# Mutating a nanobody against a Planctomycetaceae BON domain protein

The surface that the nanobody covers on this Planctomycetaceae BON domain protein spans a helix, the loop and strand that follow it, and the N-terminal tail. Every structure and binding effect described here is a computed prediction rather than a measurement.

Target sequence: MQKLQEPTLPNDFINRRIESSIHQIGYPQLKTIRCESNGSTLILRGELPSYYQMQLALKIAVKEPWIDQIDNHIRIVPNNLDQHPVY

Starting nanobody: QVQLQESGGGLVQAGGSLRLSCAASGNIDGILRMGWYRQAPGKERELVAGILFDGDINYADSVKGRFTISRDNAKNTVYLQMNSLKPEDTAVYYCAVLSLSSTGGNRARLYWGQGTQVTVSS

Computed backbone of the complex, before any changes:
């Protein structure tokens, strides 16, 4: 199966567009999400407090027509972030 | 995984219409997007139309107003109604599904049909 070719636009421009769309959803933690692309693979990284917010980020990513694959490296870190013991 | 069965291609004169169908089966619970791509001889494969899991639709600029994508959720089937066909629409049309892998759910990837030929004569 032949892979799709990405447009000639710089990857950095495309990644920033996707990030901006995710950041504009309105949850503060979504602003931690960063996008990288490697050919036709989109890689998502960051920390979110719930699977619901992760699904919102994924919804933006799946709109991109050039993507063959999404690698989701977003970690779920529940909102109880006050402190943990330091040793 | 996801299996895809396409139908509806053929030969048509310019200005004519065709309707493509694609039925998805197998592990369909992870489908995030269904759609149609096309590849003309000597060109790269391009997205024609896609429909997301929430019903949002997108089209390539070259087909807006002429092509309509729709989905029958009960049958897990996506359709592409192609009207006002032009010779430049001649290509192999592929059904494609972006779906989560069955392992872990970390990765979504594109699954492809075998393609159906659409030929538009002038």
């Amino acid at each position: 199966m032949q892979k799709l070719q990405e447009p000639t636009l710089p990857n950095d421009f495309i990644n920033r567009r996707i990030e901006s769309s995710i950041h504009q959803i309105g949850y503060p933690q979504l602003k931690t999400i960063r996008c990288e692309s490697n050919g036709s693979t989109l890689i998502l990284r960051g920390e979110l407090p719930s699977y619901y917010q992760m699904q919102l980020a994924l919804k933006i990513a799946v709109k991109e027509p050039w993507i063959d694959q999404i690698d989701n490296h977003i970690r779920i870190v529940p909102n109880n972030l006050d402190q943990h013991p330091v040793y | 995984q996801v299996q895809l069965q396409e139908s509806g291609g053929g030969l048509v004169q310019a200005g004519g219409s065709l309707r493509l169908s694609c039925a998805a089966s197998g592990n369909i619970d992870g489908i995030l997007r269904m759609g149609w791509y096309r590849q003309a001889p000597g060109k790269e494969r391009e997205l024609v139309a896609g429909i997301l899991f929430d019903g949002d639709i997108n089209y390539a600029d070259s087909v807006k107003g002429r092509f309509t994508i729709s989905r029958d959720n009960a049958k897990n089937t996506v359709y592409l109604q192609m009207n006002s066909l032009k010779p430049e629409d001649t290509a192999v049309y592929y059904c494609a599904v972006l779906s989560l892998s069955s392992t872990g759910g970390n990765r979504a990837r594109l699954y492809w049909g075998q393609g159906t030929q659409v030929t538009v004569s002038s």

Numbering is sequential along each chain, not by antibody convention. Initially, the nanobody's CDR1 and CDR2 meet the target helix at K59, V62 and K63, CDR3 pairs with the target backbone from D68 to N72, and the framework touches target L4 and P65. Each trial mutates the incumbent, the best nanobody so far, and is compared with it.

## Trial 1: F53Y

F53 in CDR2 rests against target K59. Adding a hydroxyl is predicted to boost binding, and Y53 is carried forward. The tyrosine only grazes target Q55 and K59, and several framework contacts with the tail disappear, so the contacts leave the gain unexplained.

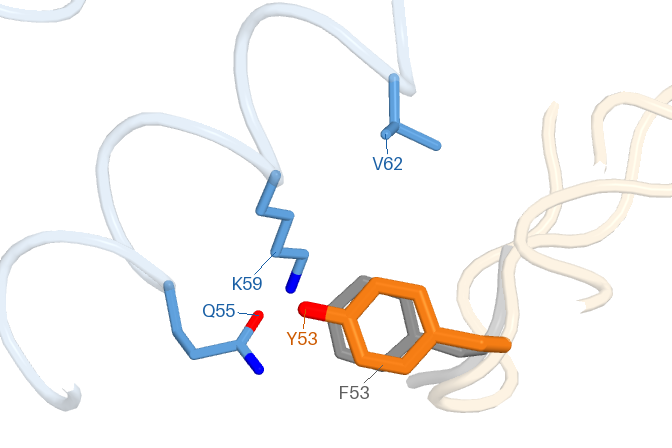
F53Y near target Q55, K59 and V62, with the old side chain gray, the new one orange and target residues blue. Each close-up shows one of several predicted models, with close polar atoms joined by dashes; a bond that most other predictions lack is treated as absent in the text.

## Trial 2: L32A, R33L, L98Y and R107K

Binder L32 and L98 touch target V62, R33 hydrogen-bonds to the backbone of target V62 and E64, and R107 forms a salt bridge with target D71. The variant underperforms severely in silico and cannot be placed reliably on the target. Leucine cannot supply R33's side-chain hydrogen bonds, a plausible cost, though no mutation is isolated.

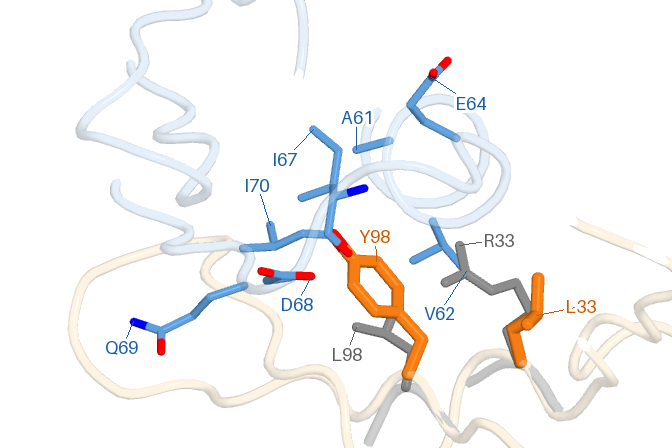
L98Y and R33L laid onto the incumbent's pose, near target V62, E64 and I67.

## Trial 3: L52V, Y53D, L98P and A108V

Binder L52 lies against target K59 and K63, Y53 brushes the helix, L98 meets target V62, and A108 pairs with the backbone of target I70. Together the mutations are expected to hurt badly. No dependable binding geometry emerges; proline may distort the base of CDR3, but any of the changes could contribute.

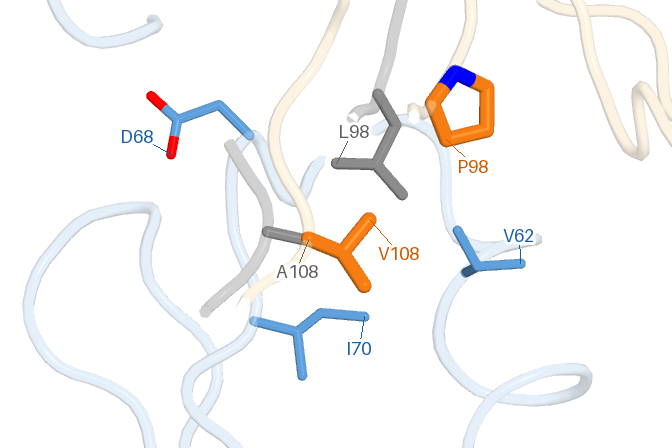
A108V and L98P near target V62, D68 and I70.

## Trial 4: L52I

L52 in CDR2 contacts target K59 and K63. Its isomer outperforms it in silico and enters the incumbent. I52 also reaches target V62, while binder D56 gains a salt bridge to target K63. Branching nearer the backbone may fit this helix face better.

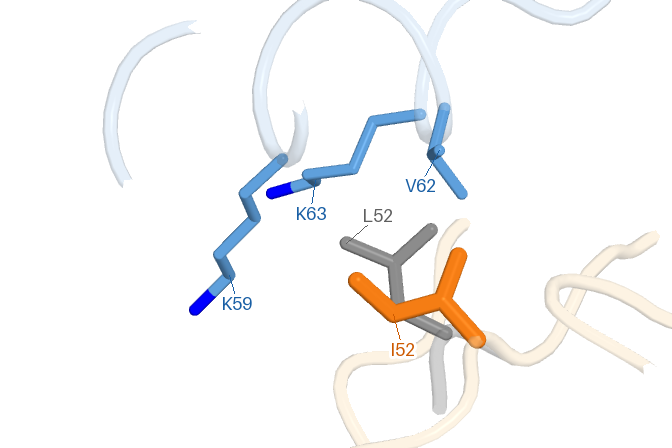
L52I beside target K59, V62 and K63.

## Trial 5: R109V

R109 in CDR3 leans on target Q69. Valine is predicted to diminish binding and is not retained. It still touches Q69, so the contacts offer no clear reason.

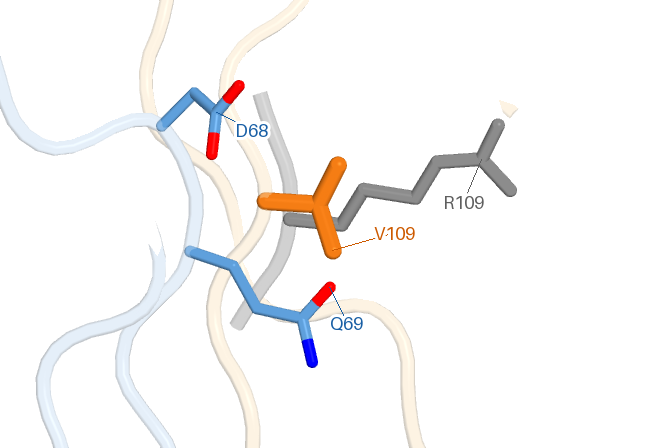
R109V beside target D68 and Q69.

## Trial 6: L32Y

L32 in CDR1 sits against target V62. Tyrosine is expected to hurt substantially, and the incumbent stands. Y32 still touches V62, but binder I52 loses that contact and R33 gains others at target P65 and I67. In this background, the ring may unsettle its neighbours.

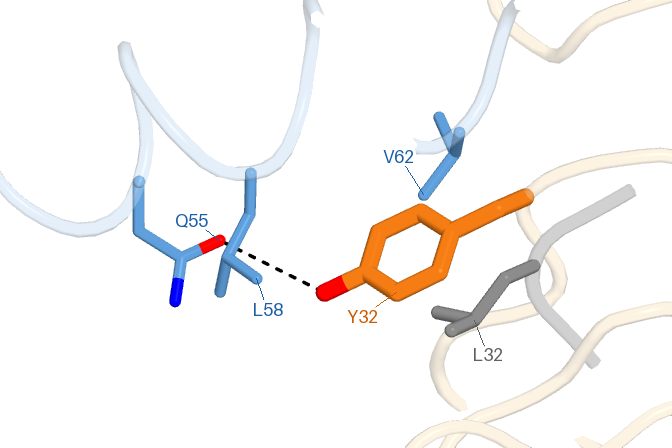
L32Y near target Q55, L58 and V62.

## Trial 7: Y53E, D54E, D56L and L98M

Binder Y53 and L98 contact target V62, while D54 forms a salt bridge with target K59, and D56 with both K59 and K63. This combination underperforms by a wide margin in silico. E53 takes over a bridge to K59 and M98 extends to target I67 and D68, but E54 has no lasting contact and L56 scarcely reaches K63. Poorer charge pairing is one possible cause.

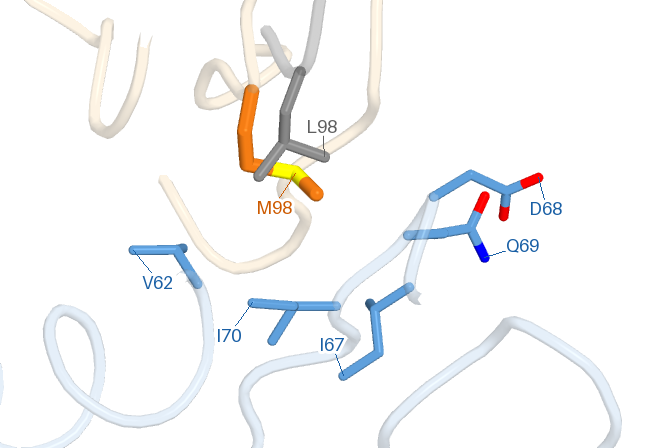
L98M near target V62, I67 and D68.

## Trial 8: A108L

A108 in CDR3 shares a backbone hydrogen bond with target I70. Leucine is predicted to diminish binding sharply and is set aside. It keeps that bond and adds packing against I70, yet binder I52 again loses target V62, suggesting that the added bulk is poorly accommodated in this background.

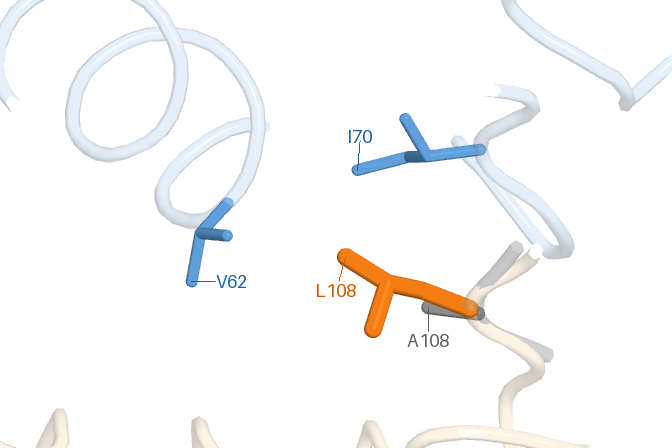
A108L beside target V62 and I70.

## Trial 9: M34T

M34 in CDR1 makes no persistent contact with the target. Threonine is expected to hurt. It makes none either, but binder I52 loses target V62 and D56 loses its bridge to target K63. The methionine may support the binding loops from within.

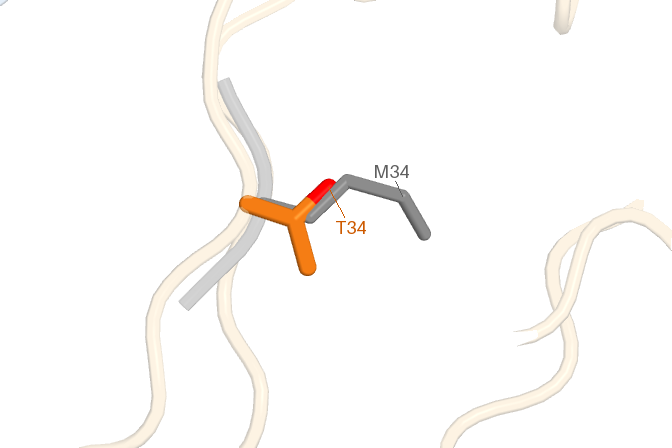
M34T, with no target residue close enough to draw.

## Trial 10: L32Y, N58L, T103S and A108L

Binder L32 touches target V62 and A108 pairs with target I70, while N58 and T103 have no regular target partners. The combination is predicted to boost binding and becomes the incumbent.

Y32 now hydrogen-bonds to target Q55 and lies against target L58 and V62. Binder L58 contacts target K63, L108 packs against target I70, and S103 stays clear. L32Y and A108L each fared far worse alone, so they may fit only together or alongside the other changes; no single mutation can take the credit.

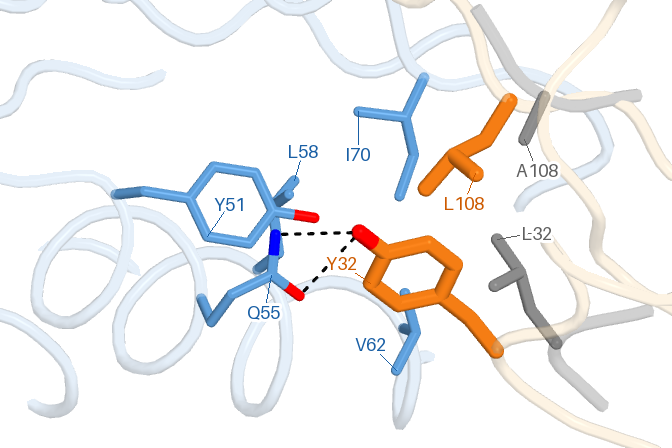
A108L and L32Y near target Q55, L58, V62 and I70.

## Trial 11: L58Y, L108Y, R109Q and L110Y

Binder L58 touches target K63, L108 and L110 pair with target I70 and D68, and R109 skims target D68 and Q69. In silico, the variant underperforms heavily. The backbone pairing survives, but the nanobody shifts and R33 loses its hydrogen bonds to target V62 and E64. The added rings may collectively be too bulky.

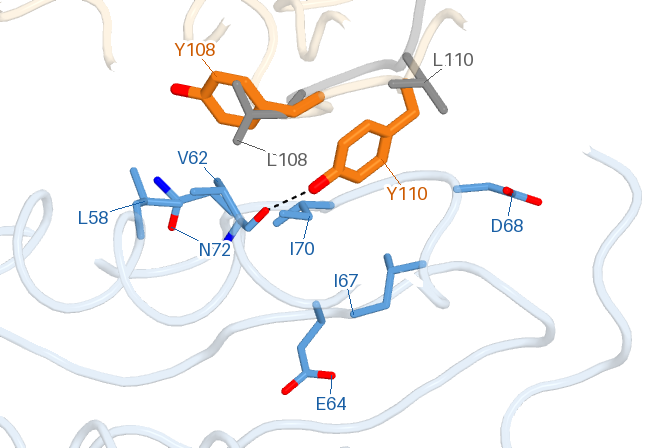
L108Y and L110Y near target V62, I67, D68 and I70.

## Trial 12: R33K, I52L, D56Y and L108R

Binder R33 bonds to the target backbone, I52 contacts target V62 and K63, D56 bridges to K63, and L108 rests on target I70. These mutations are predicted to diminish binding greatly, and no trustworthy complex results. Removing a salt bridge and placing charge against a hydrophobic residue are both plausible costs, which this trial cannot separate.

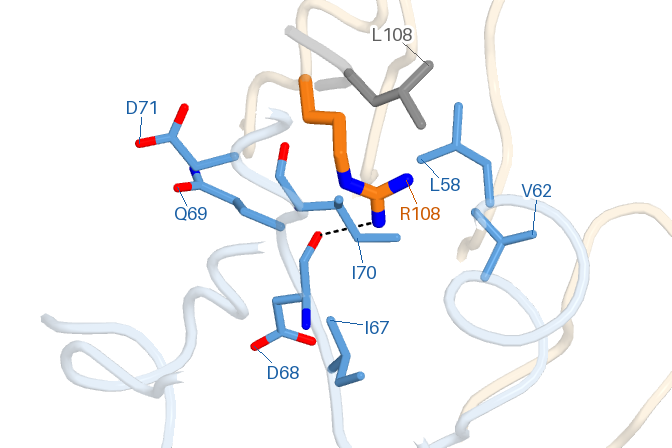
L108R near target L58, V62 and I70.

## Trial 13: R109V

In the current incumbent, R109 only brushes target D68 and Q69. Valine is expected neither to help nor to hurt, and arginine stays. V109 is equally peripheral; the earlier penalty may have depended on arginine's closer contact with Q69 in that background.

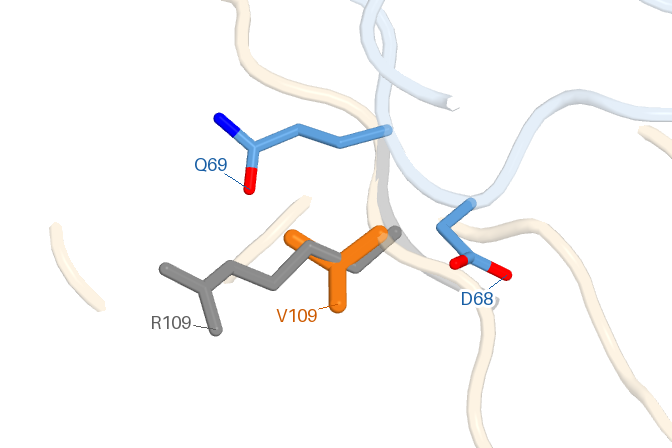
R109V next to target D68 and Q69.

## Trial 14: G105P

G105 in CDR3 has no steady partner on the target. Proline leaves predicted binding about the same and is not adopted. It also stays off the target, and the loop apparently tolerates its rigidity.

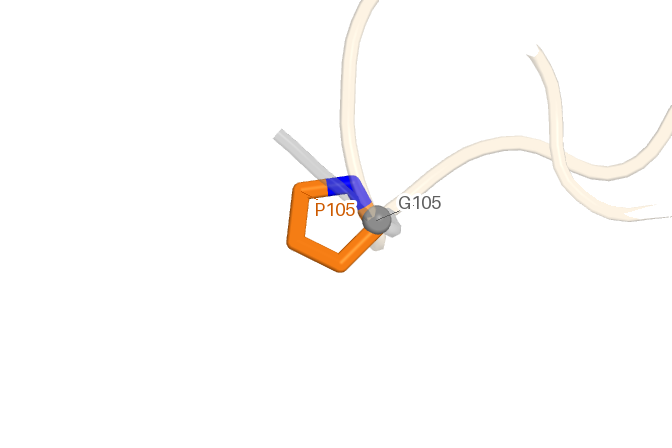
G105P, with no target residue within drawing range.

## Trial 15: Y53F

Y53 in CDR2 lies against target K59. Phenylalanine performs on a par with it in silico, so the incumbent is unchanged. F53 contacts target Q55 and K59, suggesting that the hydroxyl favored in trial 1 is dispensable here.

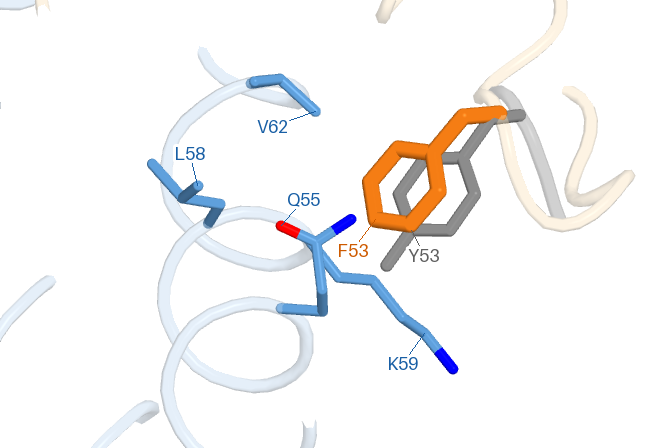
Y53F near target Q55, L58, K59 and V62.

## Trial 16: L110D

L110 in CDR3 packs against target D68 and hydrogen-bonds to its backbone. Aspartate is expected to hurt considerably. Both contacts persist, but a negative charge now sits beside target D68, and repulsion is a likely cause.

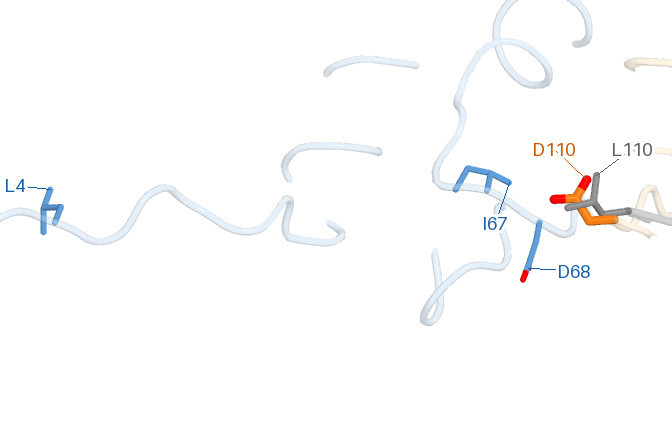
L110D near target L4, I67 and D68.

## Trial 17: R107F

R107 in CDR3 touches target Q69 and forms a salt bridge with target D71. Phenylalanine underperforms in silico and is discarded. It lies along target Q69, I70 and D71, but this packing apparently cannot replace the charge pair.

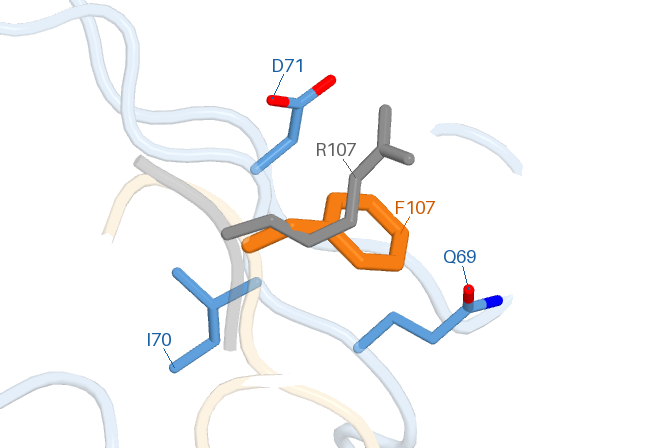
R107F beside target Q69, I70 and D71.

## The resulting design

The best design is that of trial 10, carrying L32Y, L52I, F53Y, N58L, T103S and A108L. It far outperforms the starting nanobody in silico, and its interface is modelled with confidence.

Final nanobody: QVQLQESGGGLVQAGGSLRLSCAASGNIDGIYRMGWYRQAPGKERELVAGIIYDGDILYADSVKGRFTISRDNAKNTVYLQMNSLKPEDTAVYYCAVLSLSSSGGNRLRLYWGQGTQVTVSS

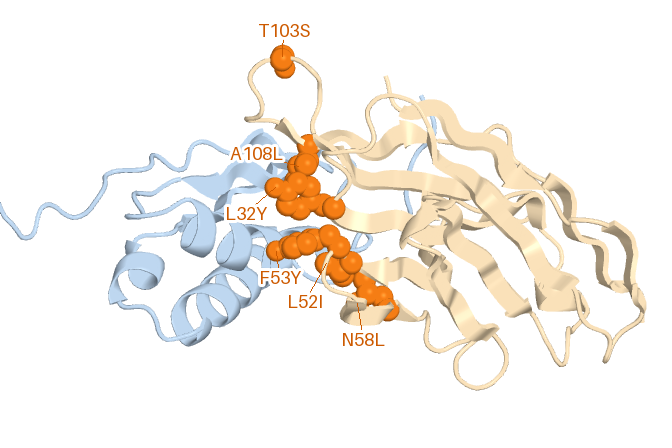
The whole final complex, with the target pale blue, the binder pale orange and side chains that differ from the start as orange spheres.

## What the target wants from a binder

On the helix, the predictions favor hydrophobic packing around target V62 from binder Y32, I52 and L98, with an aromatic residue at binder position 53. Binder D54 and D56 complement target K59 and K63, and R33 bonds to the target backbone, although these residues were changed only in groups.

Along the strand, the favored design pairs binder N106, L108 and L110 with the backbone of target N72, I70 and D68. Position 107 prefers arginine to phenylalanine opposite target D71, and position 110 prefers leucine to aspartate. Framework residues, including Y37, R45, L47 and W112, hold the target's tail and P65.

The predictions argue against an acid beside target D68, threonine in place of binder M34, and several added aromatic rings at once. They favor Y32 and L108 only in the company of their trial 10 partners, whereas binder positions 105 and 109 tolerate proline and valine, respectively, in the final design.